The target was holo-[acyl-carrier-protein] synthase from Betaproteobacteria.

Target sequence: MIYGVGTDIIQIARVQGVMERTNGRFAEKVLGPDELAKYHARKARSEKRGLAFLSTRFAAKEAFSKAIGLGMRWPMTWRAMELMNLPSGEPTPICHGELAAWLAERGLSVRVSVSDEHDFAVAFAIAERAGGAASQPTAL

Starting minibinder sequence: SRRERQQRILEREMARFGRELPRRLAAQGSGNVAEARRVFAELASELLAALEDEDLDPELIASLARVLRRGAEFVVDYLRSKQ

Predicted structure:
Amino acid sequence: MIYGVGTDIIQIARVQGVMERTNGRFAEKVLGPDELAKYHARKARSEKRGLAFLSTRFAAKEAFSKAIGLGMRWPMTWRAMELMNLPSGEPTPICHGELAAWLAERGLSVRVSVSDEHDFAVAFAIAERAGGAASQPTAL
Amino acid sequence: SRRERQQRILEREMARFGRELPRRLAAQGSGNVAEARRVFAELASELLAALEDEDLDPELIASLARVLRRGAEFVVDYLRSKQ
């Protein structure tokens, strides 16, 4: 049963502007530790790859927050969900702390799709009410 | 106006992909066309709302068909996983 959906889109240049104004601290505010490590690896290859990664994760967290009906209100915070790729390459939300507990109590699992299209990032999210904990994404 | 033309293009592409979903589901052997249309309509509505807060530029408009195709594929993949 679908619980909710969310979509977000943002221009990468707007993310670049925030990074410039915050001297790079925006990435640390938005990304969890595992995401931040991936961001730095992407940025080491090029500034553009780093910005695209950050922008897709920003969009993913916004879309995710809408799909679960909370927006960016506790227990949903920027770093409470990390969007990581499975070995298959599929992006999967990994939820931590109180957010993970909140989702489990409601039987919710969320699927996310992200892409960068030219100069913008887009994310889609579907939250569904699942029957069991084994079907829910969890933090490792 | 430029914004009004861009909005009409977005709405036309959204309607096009809504009509394509039944064919994509049939080609993949997935069954629930009505559910696919409902989910796509909800995602497309959220996309339209998100775009109201952005400056629409010519390159975003050129990319909208690709964005909507990815949204449609996401819906199809989700529903296929429920079979």

All structures and outcomes here came from computational prediction, and none was measured in an assay.

## Round 1: Y78W

The binder swap Y78W, in helix 3, was predicted to be strongly deleterious. Y78 had rested against target I2, R111, I126 and E128 and hydrogen-bonded to E128. The larger indole may have fitted poorly in this arrangement, but the variant could not be placed reliably enough to tell.

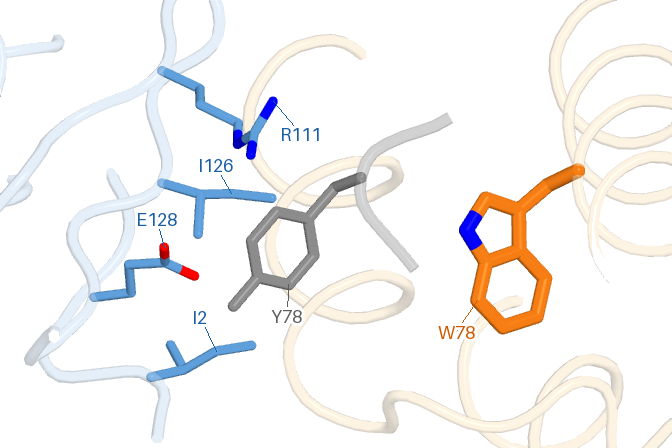
Y78W overlaid on the earlier pose, with the old side chain gray, the new one orange and target I2, R111, I126 and E128 blue. Only one of the repeated predictions is pictured each time, with dashes for its possible hydrogen bonds; the description keeps to bonds found in a majority of the models.

## Round 2: L48I

With L48I in binder helix 2, the modelled interaction got weaker. Neither side chain made a persistent contact with the target, so the contacts did not explain the loss. Isoleucine's lower helix propensity was one possible cause.

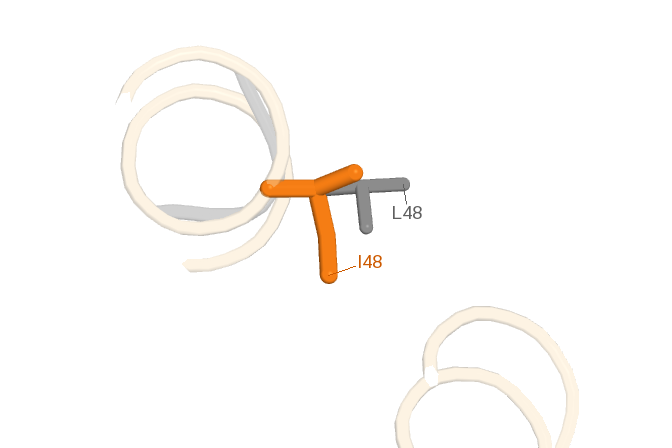
L48I, with no target residue near enough to draw.

## Round 3: P22S

P22S, in binder helix 1, was predicted to be neutral. Neither proline nor serine engaged the target steadily, and the starting design remained the incumbent.

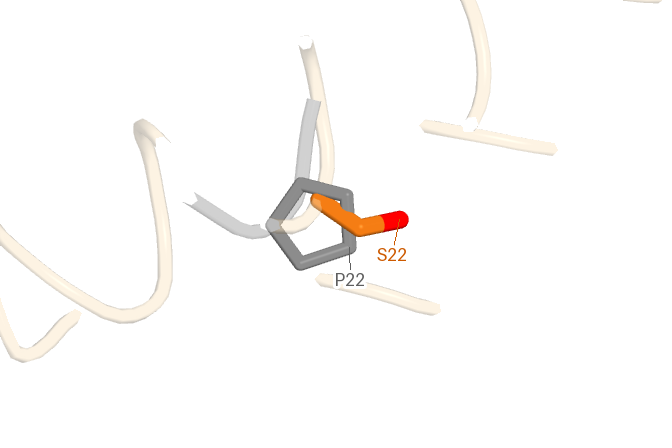
P22S, with no target residue within drawing range.

## Round 4: V39S, L51D and E59G

Combining V39S, L51D and E59G left predicted affinity about the same, and the swaps were not kept. The first two removed hydrophobic contacts from binder helix 2, those of V39 with target I2 and I126 and of L51 with target I9. E59G gave up a hydrogen bond to target H118 but also removed a negative charge near target D119. The binder adopted a different pose, which may have offset the losses.

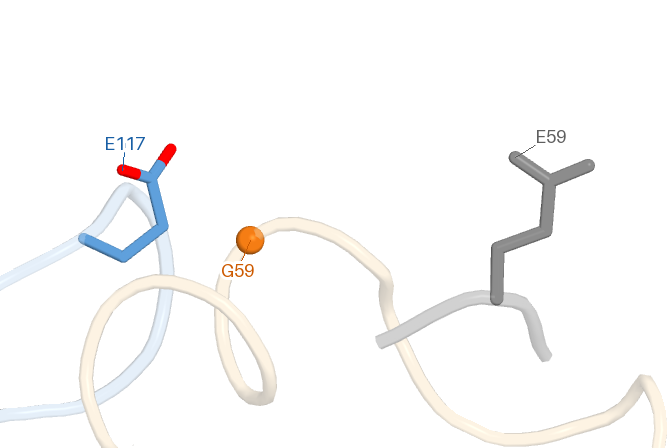
E59G and target E117, with the old binder overlaid on the new pose.

## Round 5: E54S, V67L and Y78W

The calculation favored E54S, V67L and Y78W together, and this variant became the incumbent. Binder L67 kept valine's contacts with target E117, F120 and V122 and also reached S115 and D116. W78 retained tyrosine's partners, including the hydrogen bond to target E128, while S54 lost the salt bridge to target R14.

The pose shifted, bringing binder Q7 to target Q11 and binder L10 to target Q11 and F120, as helix 2 lost contacts. Leucine's longer reach plausibly helped, but no single swap could be credited. The contrast with round 1 suggested that the effect of tryptophan depended on its context.

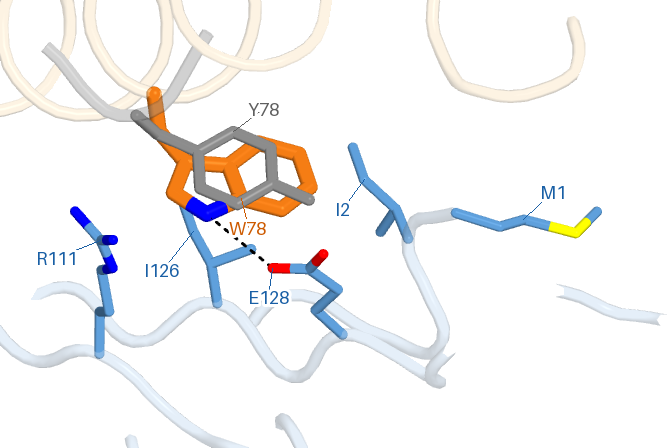
Y78W beside target M1, I2, R111, I126 and E128.

## Round 6: M14T, R70K and W78D

Predicted affinity was far lower with M14T, R70K and W78D. Binder D78 lost the ring's packing against target I2, R111 and I126 and put a like charge beside E128. In a shifted pose, binder position 14 traded target I9, Q11 and F120 for T7, and K70 lay against target S113. Lost nonpolar packing and charge repulsion were likely causes, although their shares could not be separated.

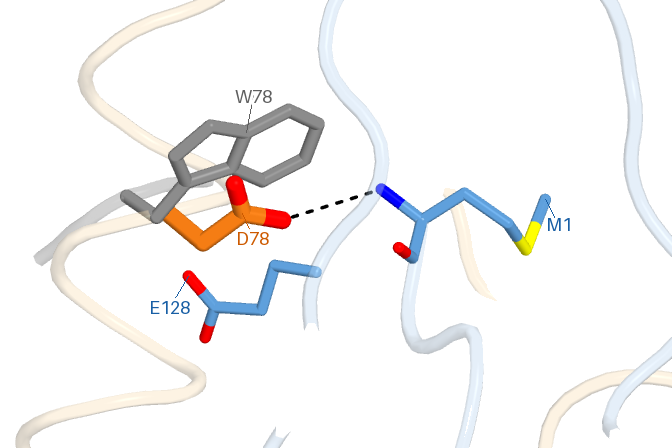
W78D near target M1 and E128, with the old binder overlaid on the new pose.

## Round 7: L21R, P22L and L68I

The set L21R, P22L and L68I was computed to be highly unfavorable. In the incumbent, binder L21 had contacted target T7 and F124, P22 had met target V5, and L68 had grazed target I9 and F124. The variant had no dependable pose. Placing a charge near the phenylalanine ring may have been costly, but that swap was not tested alone.

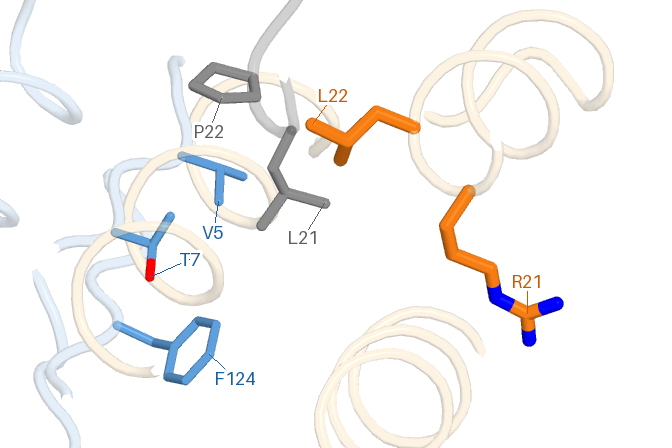
P22L and L21R overlaid on the earlier pose, with target V5, T7 and F124.

## Round 8: L60Q

L60Q, in binder helix 3, made the modelled interaction much stronger and joined the three earlier swaps in the incumbent. Glutamine preserved leucine's packing against target F120 and added a hydrogen bond to target D119. Its methylene groups and amide tip appeared well suited to a site where an aromatic residue adjoined an acidic one.

The pose also shifted, so some of the gain may have arisen in helix 1. There, binder Q7 gained packing on target R14, L10 met target I9, and M14 formed a backbone hydrogen bond to target T7. Other contacts were lost, including that of binder M14 with target F120.

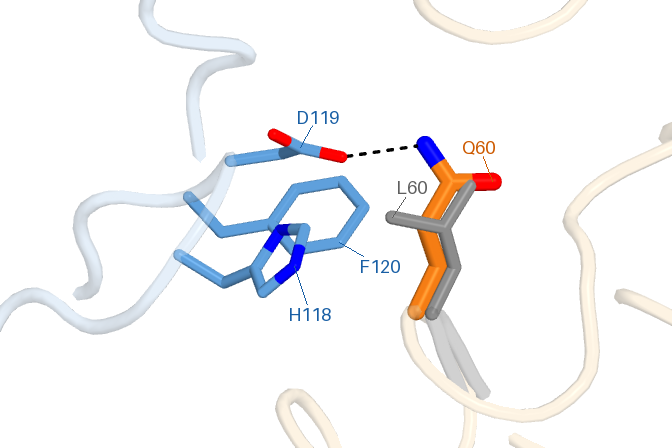
L60Q beside target H118, D119 and F120.

## Round 9: Q7R

Q7R, in binder helix 1, was disfavored by the calculation. Q7 had hydrogen-bonded to the backbone of target I9 and Q11 and lain against I10 and R14, whereas arginine only brushed Q11. An amide can both donate and accept hydrogen bonds, which probably suited this backbone better than a donor-only, positively charged group near target R14.

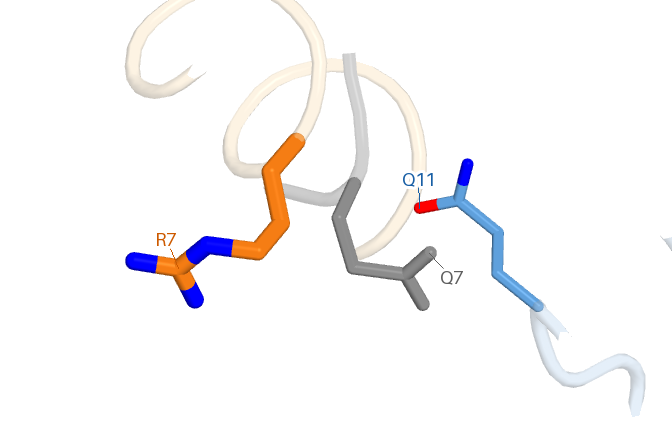
Q7R and target Q11, with the old binder overlaid on the new pose.

## Round 10: G18A

Swapping binder G18 for alanine lowered predicted affinity. Glycine had made only glancing contact with target V5 and T7, and the new methyl group settled against T7. Other helix 1 contacts rearranged, and binder M14 lost its backbone hydrogen bond to target T7. Glycine may therefore have allowed a closer approach to the target strand.

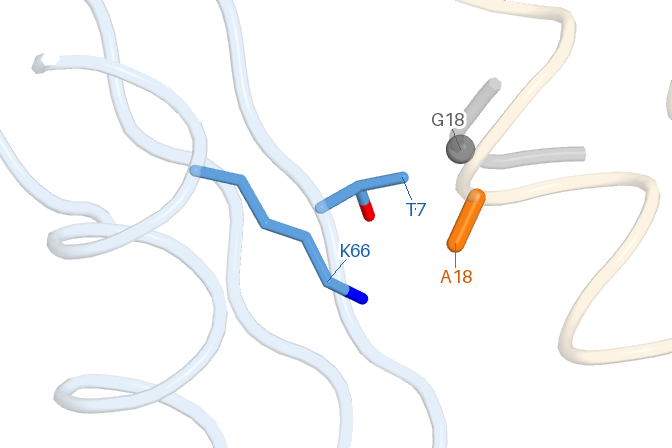
G18A near target T7 and K66, with the old binder overlaid on the new pose.

## Round 11: R70W

R70W, in binder helix 3, was computed to be unfavorable. It exchanged a salt bridge with target E117 for packing against target S115. Either the missing charge or the bulk of the indole on this polar patch could have been responsible.

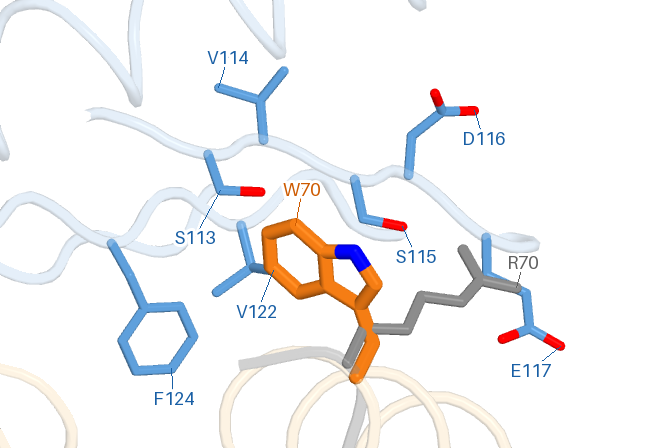
R70W beside target S113, V114, S115, D116, E117, V122 and F124.

## Round 12: M14N

The modelled interaction got much weaker with M14N. Binder M14 had lain across target T7, D8, I9 and F124, and the variant could not be positioned with confidence. A short polar side chain probably could not replace methionine's flexible nonpolar surface, a reading also consistent with M14T in round 6.

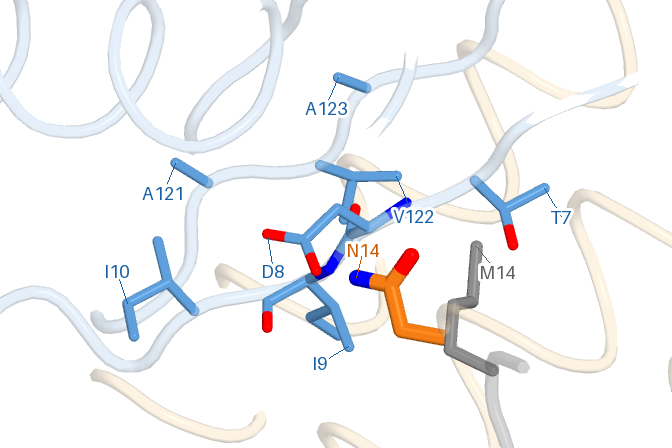
M14N overlaid on the earlier pose, with target T7, D8, I9, I10, A121, V122 and A123.

## Round 13: Q7R, G18A and P22S

Together, Q7R, G18A and P22S were predicted to be strongly deleterious. None of the new residues held a steady target contact, so Q7's hydrogen bonds and P22's packing on target V5 and A139 disappeared. As the pose shifted, binder L10 lost target I9, Q11 and F120, while helix 2 regained some starting contacts. Q7R and G18A had each been disfavored alone, and their effects may have compounded.

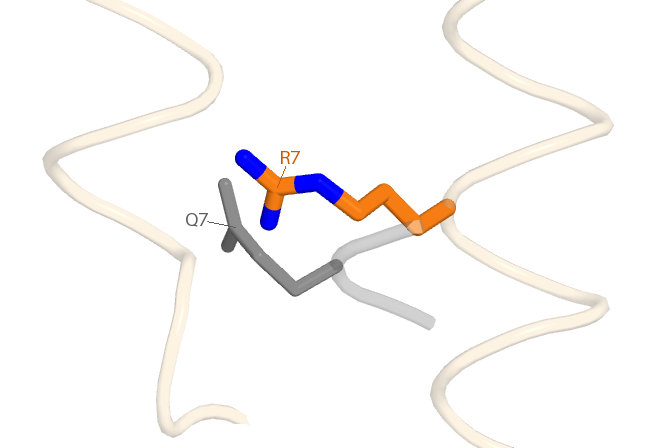
Q7R with the old binder overlaid on the new pose and no target residue close enough to draw.

## Round 14: P22S, L48I and R70Q

P22S, L48I and R70Q left the modelled interaction essentially unchanged, and the incumbent stayed. Binder S22 still touched target V5 and added a hydrogen bond to its backbone, while I48 had no lasting contact. Q70 lost the salt bridge to target E117, but binder S63 gained a hydrogen bond to that residue's backbone. Gains may have balanced losses, or the salt bridge may have mattered less than tryptophan's bulk in round 11.

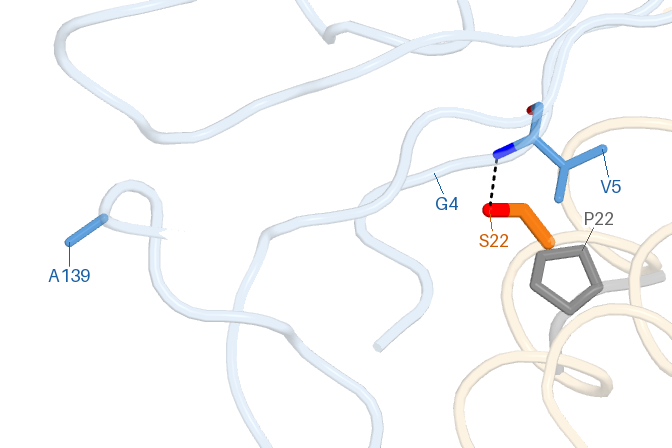
P22S beside target G4, V5 and A139.

## Round 15: F40M, L67S and K82D

The combination of F40M, L67S and K82D was predicted to be neutral and was not carried forward. Binder M40 only skimmed target F124, where phenylalanine had packed. S67 covered less of the target than leucine but kept V122 and hydrogen-bonded to S115. D82 turned a salt bridge with target E128 into a like-charge pairing, while removing a positive charge near target R111. These changes may have partly cancelled, though the contacts did not fully explain the tolerance.

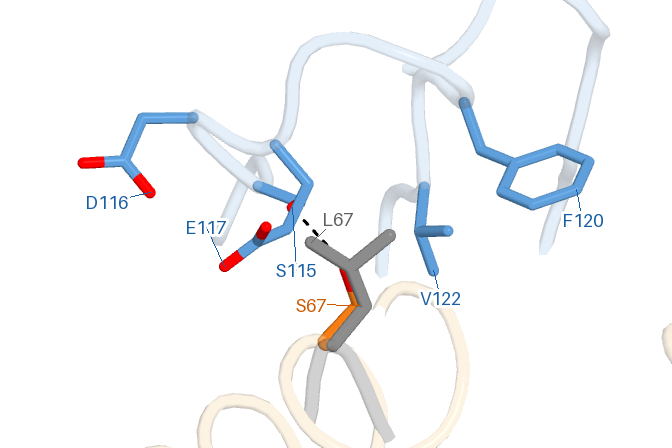
L67S beside target S115, D116, E117, F120 and V122.

## Round 16: P22R, A26V and S54E

The calculation strongly disfavored P22R, A26V and S54E in combination. Binder P22 had rested on target V5 and A139, A26 had lightly touched target L140, and S54 had lacked a steady partner. No reliable pose emerged. Larger side chains at positions 22 and 26 may have crowded the target, although restoring E54 could also have contributed.

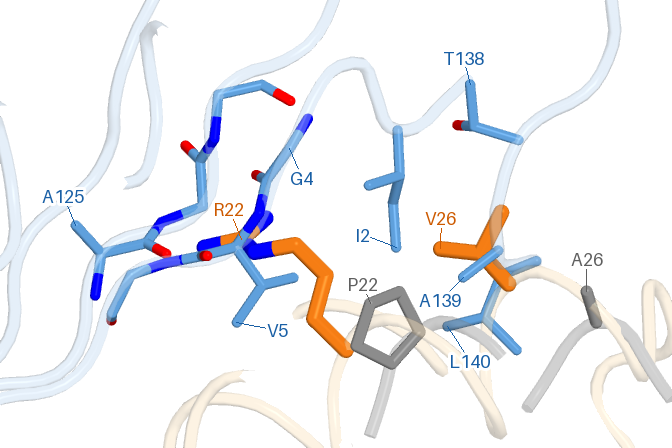
P22R and A26V overlaid on the earlier pose, with target residues including I2, V5, I126, A139 and L140.

## Final design and predicted preferences

The best design was the round 8 variant, which carried E54S, L60Q, V67L and Y78W and had far higher predicted affinity than the start.

Final sequence: SRRERQQRILEREMARFGRELPRRLAAQGSGNVAEARRVFAELASELLAALEDSDLDPEQIASLARLLRRGAEFVVDWLRSKQ

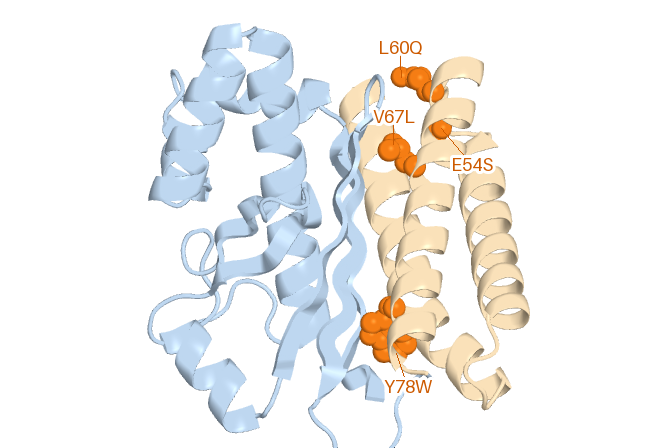
The final complex, with the target pale blue, the binder pale orange and the side chains changed from the start shown as orange spheres.

The predictions favored a binder that covered the target's strand residues I9, F120, V122, F124 and I126 with nonpolar side chains, mainly from helices 1 and 3. In binder helix 1, single swaps supported an amide at position 7 to pair with target backbone, a long nonpolar residue at 14 and glycine at 18. In helix 3, the clearest gain came from Q60, which combined packing on target F120 with a hydrogen bond to target D119.

Binder L10, L64 and F74 added packing and R66 formed a salt bridge with target E117, but these positions were never varied. Position 78 appeared to suit an aromatic residue able to hydrogen-bond to target E128, although tryptophan was favored only alongside E54S and V67L. Serine at 22 or 67 and glutamine at 70 were tolerated in combinations.

The predictions argued against arginine at binder position 7, short polar residues at 14, added bulk at 18, tryptophan at 70 and L48I on its own. Less directly, the combined swaps also argued against an acid at 78, a charge at 21 and large side chains at 22.